Target: haloacid dehalogenase domain-containing protein hydrolase, from Desulfobacterales (possibly one domain of it): MIHINIPGAGEKQIHHLVFDYNGTIAIDGVLIPGVREALQSLAGRVACHVITADTFGFVTQQVSDIDCDVVIISPGDQARQKQQFIAALGADQTLCAGNGVNDVLMLKQAAIGIAVLQEEGLAAGALAAADLVVKDILDVFALLDTRERIMATLRN

Starting binder, a 63-residue minibinder and the first baseline: SIKILILDDKIILEIDEEEYVEIEYDGKRVYVKIYDENGELLMEIIRKNKKGKKPKIVIIKNQ

The two are predicted to dock like this:
Amino acid sequence: MIHINIPGAGEKQIHHLVFDYNGTIAIDGVLIPGVREALQSLAGRVACHVITADTFGFVTQQVSDIDCDVVIISPGDQARQKQQFIAALGADQTLCAGNGVNDVLMLKQAAIGIAVLQEEGLAAGALAAADLVVKDILDVFALLDTRERIMATLRN
Amino acid sequence: SIKILILDDKIILEIDEEEYVEIEYDGKRVYVKIYDENGELLMEIIRKNKKGKKPKIVIIKNQ
Repeated sequence: MIHINIPGAGEKQIHHLVFDYNGTIAIDGVLIPGVREALQSLAGRVACHVITADTFGFVTQQVSDIDCDVVIISPGDQARQKQQFIAALGADQTLCAGNGVNDVLMLKQAAIGIAVLQEEGLAAGALAAADLVVKDILDVFALLDTRERIMATLRN
Repeated sequence: SIKILILDDKIILEIDEEEYVEIEYDGKRVYVKIYDENGELLMEIIRKNKKGKKPKIVIIKNQ
């Protein structure tokens, strides 16, 4: 569990991290350098989940050496399926990161939603739904290590 | 609707009468496929063994 105290917004007890794959932790289907190591370093502190529409098993292979769950969603209303998964974890105990239109609902519902603006772009709706925006997925992990940055940005 | 609780040592699934799950274990990972009332796959959760122990799955069926 990672504790984040945000004056004006209350205390957050983060038990789950949820990451979209393409455009968020991966570029062109390949994990961004540094992400594997960052996820491995979180093992035992918080439960990590990678959510994807990849039914061919490529994502499962890419993260096979990481202690994280892989969540494969089906064709159809993918934004709703991601939201359902966040609710299943406990939205108030979840921090998530995403970049696409299908991340909008989960970014809004999570205790902390982080929009990631990288090479594959960031949907305007995802930007609007998130609590924070970062220019590098590695900054999400850095924020978890230096939580004062989250507090300063989100306090009211 | 289906409710899922994901814990470090187990996955708890609360399903309605019309919903069902398929569970497969290949010696390294558990694969939990969750289906809606129409037989359509909603999602699959894939969890790797932790500390040499296979994950526990608990199913609670609502009436």

The structures and binding outcomes on this page were all computed from predicted interfaces; none has been measured.

## Variant 1: L41F

Looking at L41F, the predicted binding verdict was favorable, and the replacement was carried into the baseline. Position 41 lies in the binder loop just before strand 5. The original L41 reached the target through its backbone, which hydrogen-bonded to S74, a loop residue. In the new model F41 packed its side chain against S74 instead. Phenylalanine is larger than leucine and aromatic, so the likely gain was more surface buried at this edge of the site. As the only replacement, L41F can take the credit for the predicted improvement.

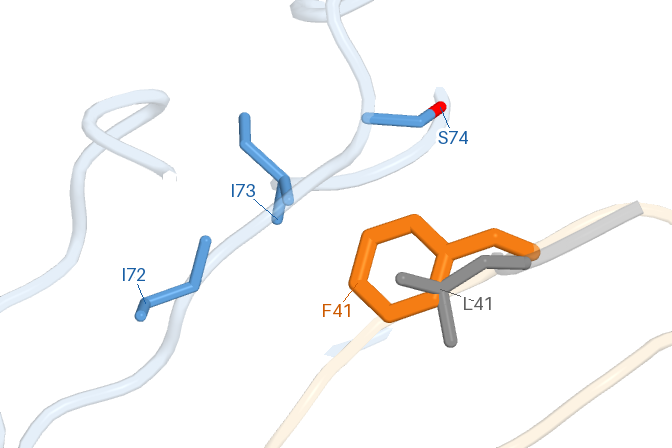
Close-up of L41F, with the old side chain in gray, the new one in orange and target residues I72, I73 and S74 in blue. These views use one predicted model apiece and draw its polar contacts as dashes; the text counts only contacts that most of the models share.

## Variant 2: E44R, I45T

For the E44R, I45T variant, predicted binding to the target probably deteriorated, and by a wide margin, so the baseline stayed as it was. Both positions are in the binder's strand 5. E44 had paired backbone to backbone with I72, in a target strand, and its side chain had lain against the same residue. I45 had made only slight contact with V70 and F85. The variant gave no reliable placement at either position, so there were no new contacts to interpret. One possible reason is that a long, positively charged arginine was a poor neighbor for the hydrophobic I72, but I45T changed at the same time and the two effects cannot be separated.

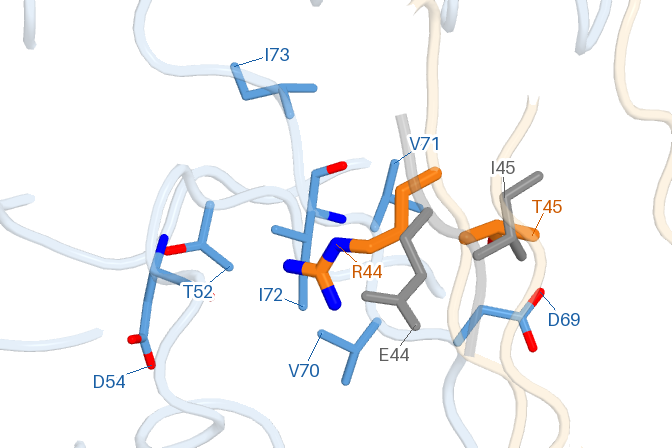
Close-up of E44R and I45T laid onto the earlier design's pose, with target residues T52, D54, D69, V70, V71, I72 and I73.

## Variant 3: I2L, L42V

With I2L and L42V in place, the binder was predicted to outbind the baseline, and both replacements were kept. Position 2 is in the loop at the binder's start, and position 42 is in strand 5. I2 had no lasting contact with the target, whereas L2 packed against A88, on a target helix. V42 kept the same light touches as L42, to I73, S74, Q81 and Q84. Nearby, I4 now also packed on F85 and L89, and F41 on I73. The extra hydrophobic contact around the A88 helix probably helped, though the pair was tested together and neither replacement can be credited alone.

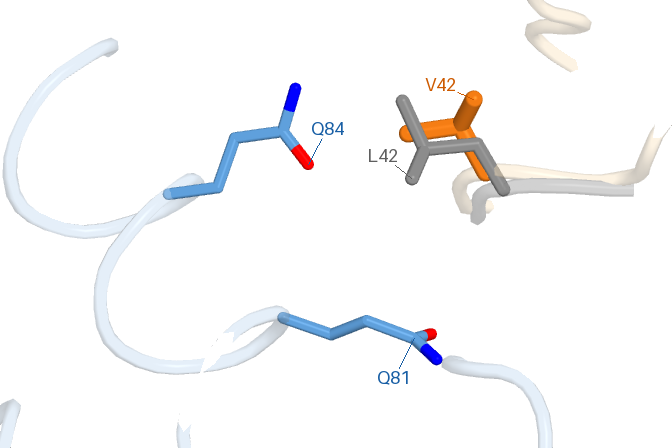
Close-up of L42V, with target residues Q81 and Q84.

## Variant 4: L5T, I6M, I23V

Our model suggested that L5T, I6M and I23V together enhanced recognition of the target, and all three joined the baseline. Positions 5 and 6 are in the binder's strand 1, and 23 is in strand 3. Only position 6 faced the target. I6 had packed on H16, A47 and H49, all in target strands. M6 kept the two histidines, gave up A47, and reached the helix residues F85 and L89. Methionine's longer, flexible hydrophobic side chain could plausibly span both surfaces. T5 and V23, like the residues they replaced, had no steady target contact, but their share in the result was not isolated.

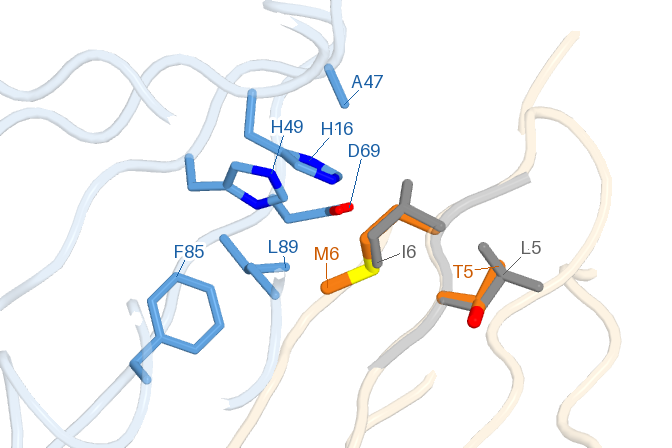
Close-up of I6M and L5T, with target residues H16, A47, H49, D69, F85 and L89.

## Variant 5: I46W, R47T

As for I46W and R47T, the binder ended up binding far worse in the prediction, and neither was kept. These neighbors sit in strand 5. W46 preserved the backbone pairing with V70 and the packing on I72, and added packing on V70. At position 47, however, R47 had packed on D69 and formed a salt bridge with it, while T47 only grazed that residue. Threonine carries no charge, so it could not replace the salt bridge, which may account for part of the loss. M6 also lost F85 and L89, and R29 lost T60, despite new contacts from R29 to the backbone of V63 and from K48 to D67 and C68. The two replacements were not separated.

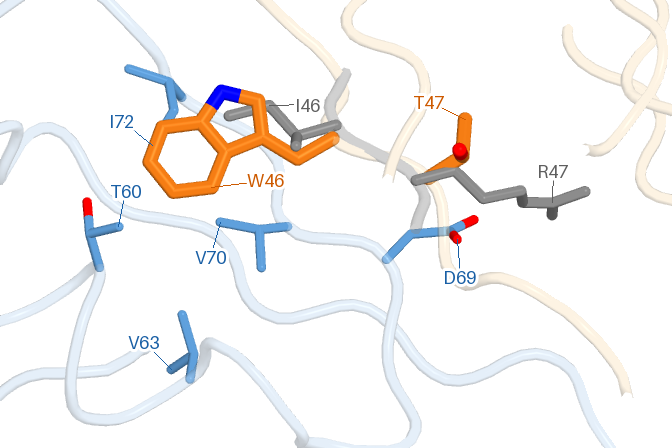
Close-up of I46W and R47T, with target residues T60, V63, D69, V70 and I72.

## Variant 6: K33R

According to the prediction, K33R made the binder no better or worse at holding the target, and the baseline kept K33. This strand 4 residue had no steady contact with the target as lysine, and none as arginine. The replacement also preserved the positive charge. With one basic side chain exchanged for another away from the interface, little change would be expected.

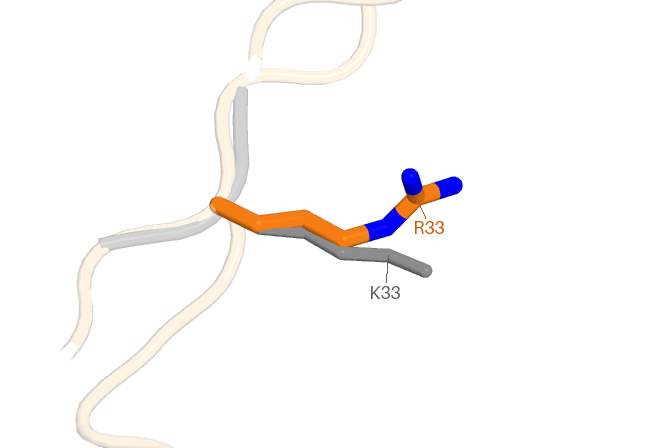
Close-up of K33R, with no target residue close enough to be drawn.

## Variant 7: R29K

Looking at R29K, the predicted binding verdict was neutral, and R29 stayed in the baseline. Position 29, also in strand 4, lies beside T60, on a target helix. Both arginine and lysine packed on T60, and in the variant K48 additionally packed on S64. Both side chains are long and positively charged, which probably explains why they were interchangeable here.

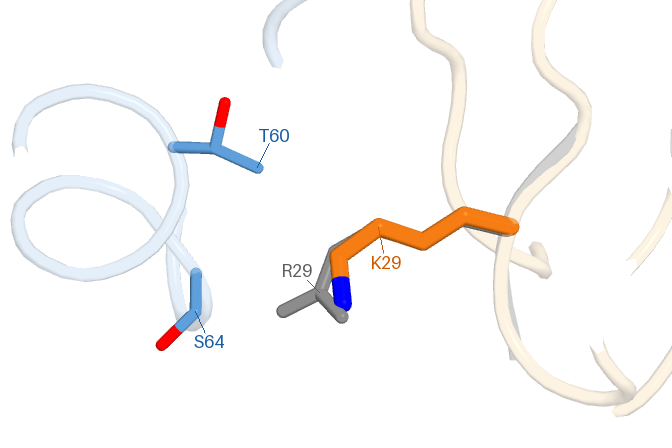
Close-up of R29K, with target residues T60 and S64.

## Variant 8: I4L, I59V

For the I4L, I59V variant, predicted binding to the target probably improved, and both replacements were carried forward. Position 4 is in strand 1, against the helix bearing F85, A88 and L89. I4 and L4 packed on the same three residues and made the same backbone pairing with A88. Position 59, in strand 6, had no steady target contact before or after. The listed contacts therefore do not explain the gain. Leucine may simply have fitted the hydrophobic patch a little better, but I59V came with it and could have contributed.

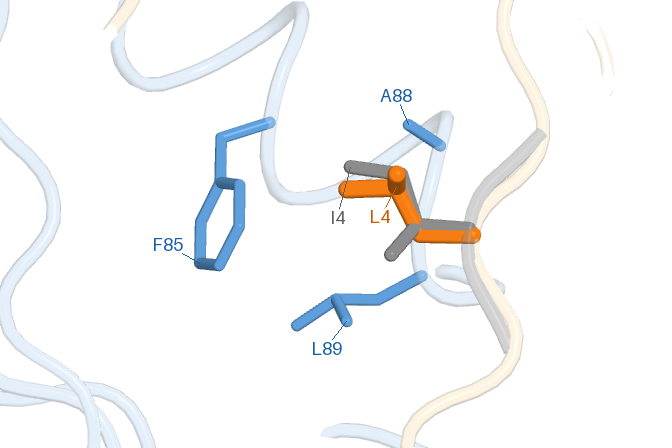
Close-up of I4L, with target residues F85, A88 and L89.

## Variant 9: K3R, K50G

With K3R and K50G in place, the binder was predicted to match the baseline, which was left unchanged. K3, in strand 1, had lightly touched A88, and R3 did the same. The larger change was in the loop after strand 5: K50 had packed on D67 and formed a salt bridge with it, while G50, which has no side chain, had no steady contact. I45 gained packing on D69 and K48 on I66, which may have offset the loss.

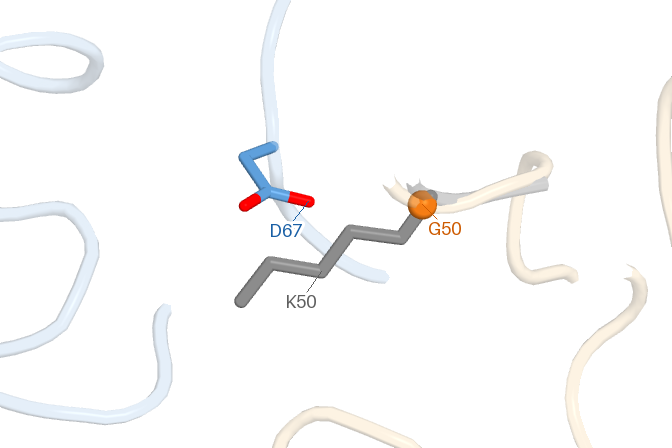
Close-up of K50G, with target residue D67.

## Variant 10: F41L, E44I

Our model suggested that F41L and E44I together did not affect recognition of the target, and the baseline kept F41 and E44. L41 gave up the packing on I73 and S74 and returned to a backbone hydrogen bond to S74. I44 kept the backbone pairing with I72 but not the side-chain packing. Elsewhere, V42 gained backbone pairing with S74, and M43 gained packing on V71 and I73. These gains may have balanced the losses. The result also suggested that position 44 did not strictly need a negative charge, although the second replacement could have masked a cost.

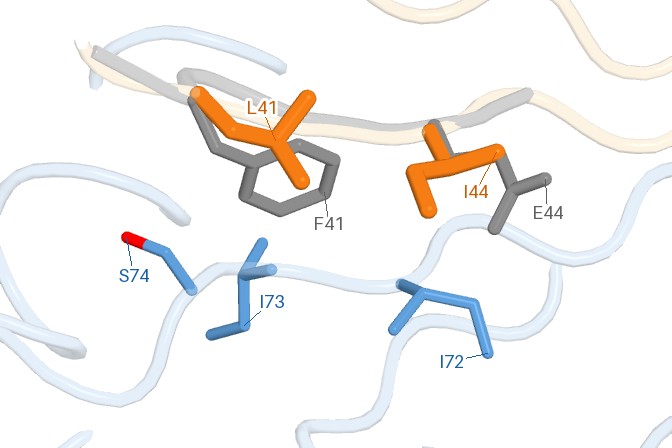
Close-up of E44I and F41L, with target residues I72, I73 and S74.

## Variant 11: I46T, K50R

As for I46T and K50R, the binder ended up binding about as well as before in the prediction, and the baseline did not change. T46 kept the backbone pairing with V70 and lost the packing on I72, but its side chain hydrogen-bonded to the backbone of V70. R50 still packed on D67 while its salt bridge moved to D69. K48 also gained packing on D65, I66 and D67. Threonine's polar group may have made up for the hydrophobic contact it gave away.

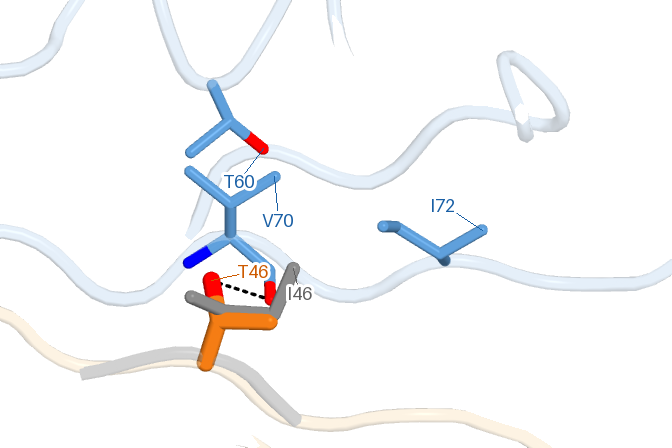
Close-up of I46T, with target residues T60, V70 and I72.

## Variant 12: E44R, R47D, K48E

According to the prediction, E44R, R47D and K48E made the binder far worse at holding the target, and none was kept. All three reversed a charge within strand 5. E44 had paired with and packed on I72, R47 had held D69 through packing and a salt bridge, and K48 had lightly touched S64, D65, I66 and D67. No dependable placement was obtained for the new residues. The likely problem was repulsion, since D47 and E48 brought negative charge toward a target surface already rich in aspartates. The share of each replacement remained unknown.

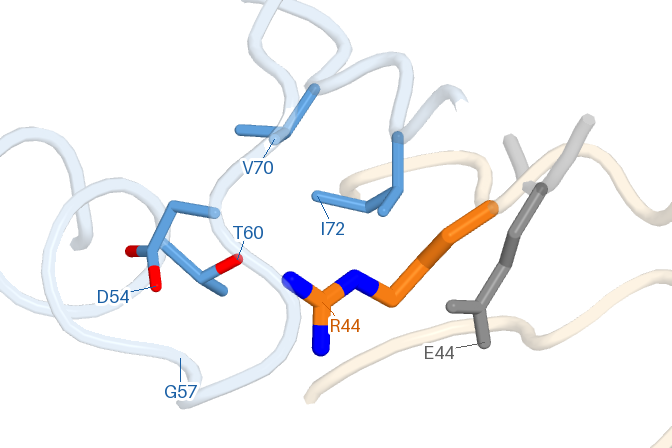
Close-up of E44R laid onto the earlier design's pose, with target residues D54, G57, T60, V70 and I72.

## Variant 13: E17K, E18D

Looking at E17K and E18D, the predicted binding verdict was neutral, and the baseline kept both glutamates. The two positions lie in a binder loop that had no steady contact with the target before or after. Even the charge reversal at position 17 made no appreciable difference, probably because it was too far from the interface.

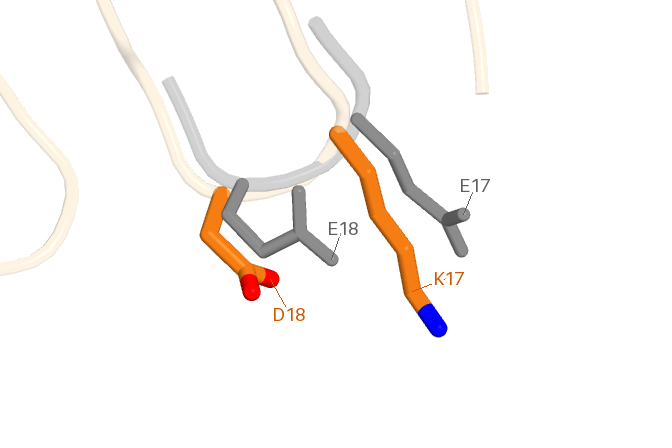
Close-up of E17K and E18D, with no target residue close enough to be drawn.

## Variant 14: R29Y, V30T, N62R

For the R29Y, V30T, N62R variant, predicted binding to the target probably persisted unchanged, and the baseline stayed in place. Y29 packed on T60 just as R29 had, while positions 30 and 62 had no steady target contact in either version. Other contacts shifted: F41 gained I72 and I45 gained D69, but M6 lost F85 and L89, and K50 no longer packed on D67. Tyrosine is large enough to cover T60 without a positive charge, so size may have mattered more than charge here.

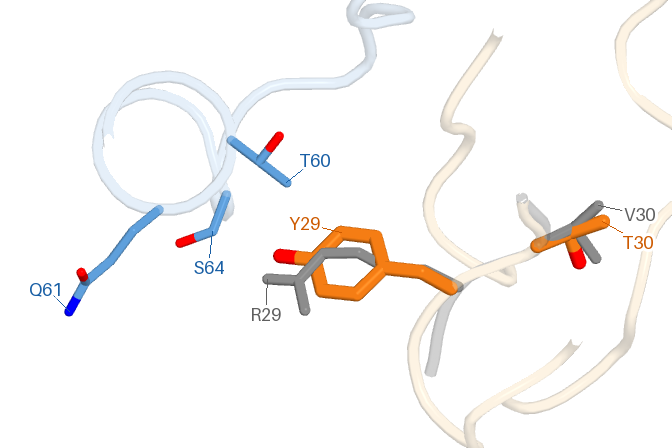
Close-up of R29Y and V30T, with target residues T60, Q61 and S64.

## Variant 15: I46L, R47K

With I46L and R47K in place, the binder was predicted to underperform the baseline by a wide margin, and both were dropped. K47 kept the packing and salt bridge with D69. L46 kept the backbone pairing with V70 but packed on T60 and V70 rather than I72. At the other side of the site, L2 lost A88, L4 lost its backbone pairing with A88, and M6 lost H16, while F41 gained I72 and V42 gained backbone hydrogen bonding with S74. The losses around strand 1 fit a weaker interface, but the contacts did not show why such mild replacements should cost so much.

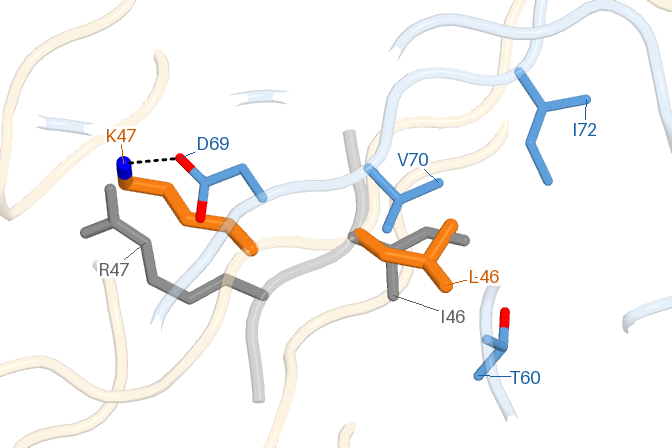
Close-up of I46L and R47K, with target residues T60, D69, V70 and I72.

## Variant 16: F41L, I45Y

Our model suggested that F41L and I45Y together badly hindered recognition of the target, and the baseline was retained. L41 again exchanged side-chain packing on I73 and S74 for a backbone hydrogen bond to S74. I45 had only lightly touched D69 and V70, whereas Y45 packed on H49, D69, V71 and F85 and hydrogen-bonded to H49 and D69. Yet M6 lost F85 and M43 lost Q84. Tyrosine is much bulkier than isoleucine and may have crowded its neighbors, though F41L was present too.

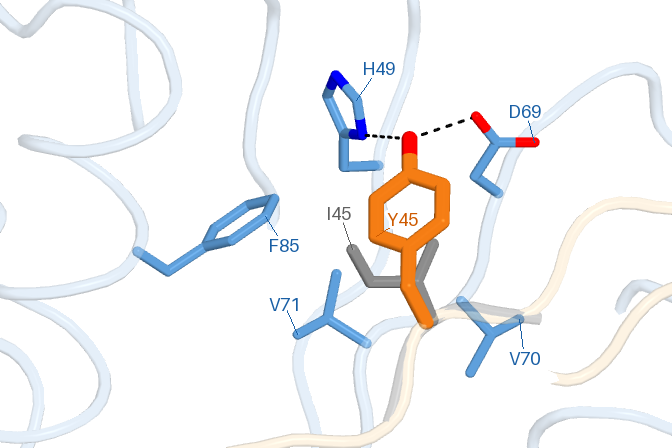
Close-up of I45Y, with target residues H49, D69, V70, V71 and F85.

## Variant 17: L2G, K3W

As for L2G and K3W, the binder ended up binding worse in the prediction, and the baseline kept L2 and K3. G2 lost the packing on A88, and W3 took it up from the next position. L4 lost its backbone pairing with A88, M6 lost H16 and R29 lost T60, while M6 gained D69, F41 gained I72 and V42 gained backbone pairing with S74. Tryptophan's bulk may have disturbed the strand 1 contacts, but the paired changes left this uncertain.

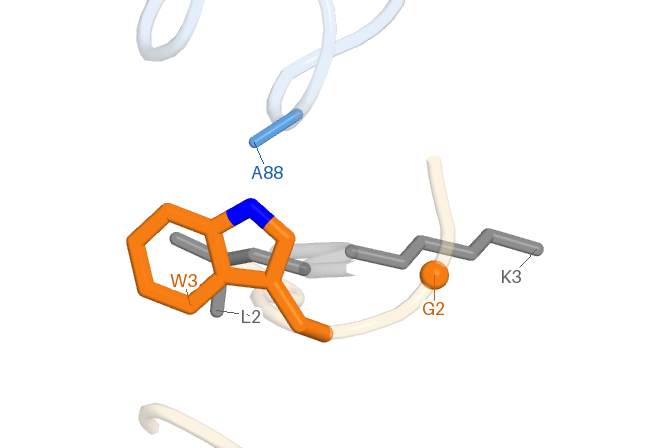
Close-up of K3W and L2G, with target residue A88.

## Overall best

The best design was the baseline left by I4L and I59V. It combined I2L, I4L, L5T, I6M, I23V, L41F, L42V and I59V, and was predicted to bind far better than the start: SLKLTMLDDKIILEIDEEEYVEVEYDGKRVYVKIYDENGEFVMEIIRKNKKGKKPKIVVIKNQ

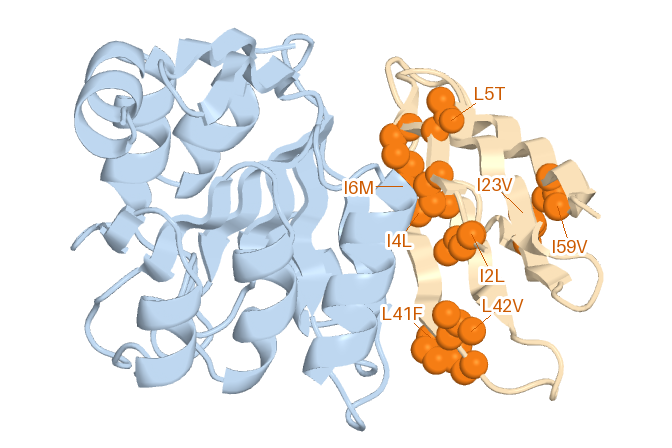
The whole final complex, with the target in pale blue, the binder in pale orange and the side chains that differ from the start as orange spheres.

## What this target wants from a binder

The predictions favored a hydrophobic strand 1 edge. Leucines at 2 and 4 covered A88 and its helix neighbors F85 and L89, and a flexible methionine at 6 bridged that helix and the histidines H16 and H49. Phenylalanine at 41 helped when tested alone, though leucine was later tolerated alongside E44I.

Strand 5 was the sensitive part. Its backbone pairing with V70 and I72 was worth preserving, but did not guarantee a good result. Position 44 accepted glutamate or isoleucine, while both variants with arginine there did far worse. Position 46 accepted isoleucine or threonine, and the variants with tryptophan or leucine failed alongside changes at 47. Arginine at 47, opposite D69, was the safest choice: every variant that replaced it fell far behind, though never on its own. Bulk at 45 also looked risky.

Position 29 needed only a side chain able to cover T60, and the K50 salt bridge with D67 seemed dispensable. The predictions favored avoiding added negative charge near the target's aspartates, and judging a replacement by the whole interface rather than by the contacts it gained.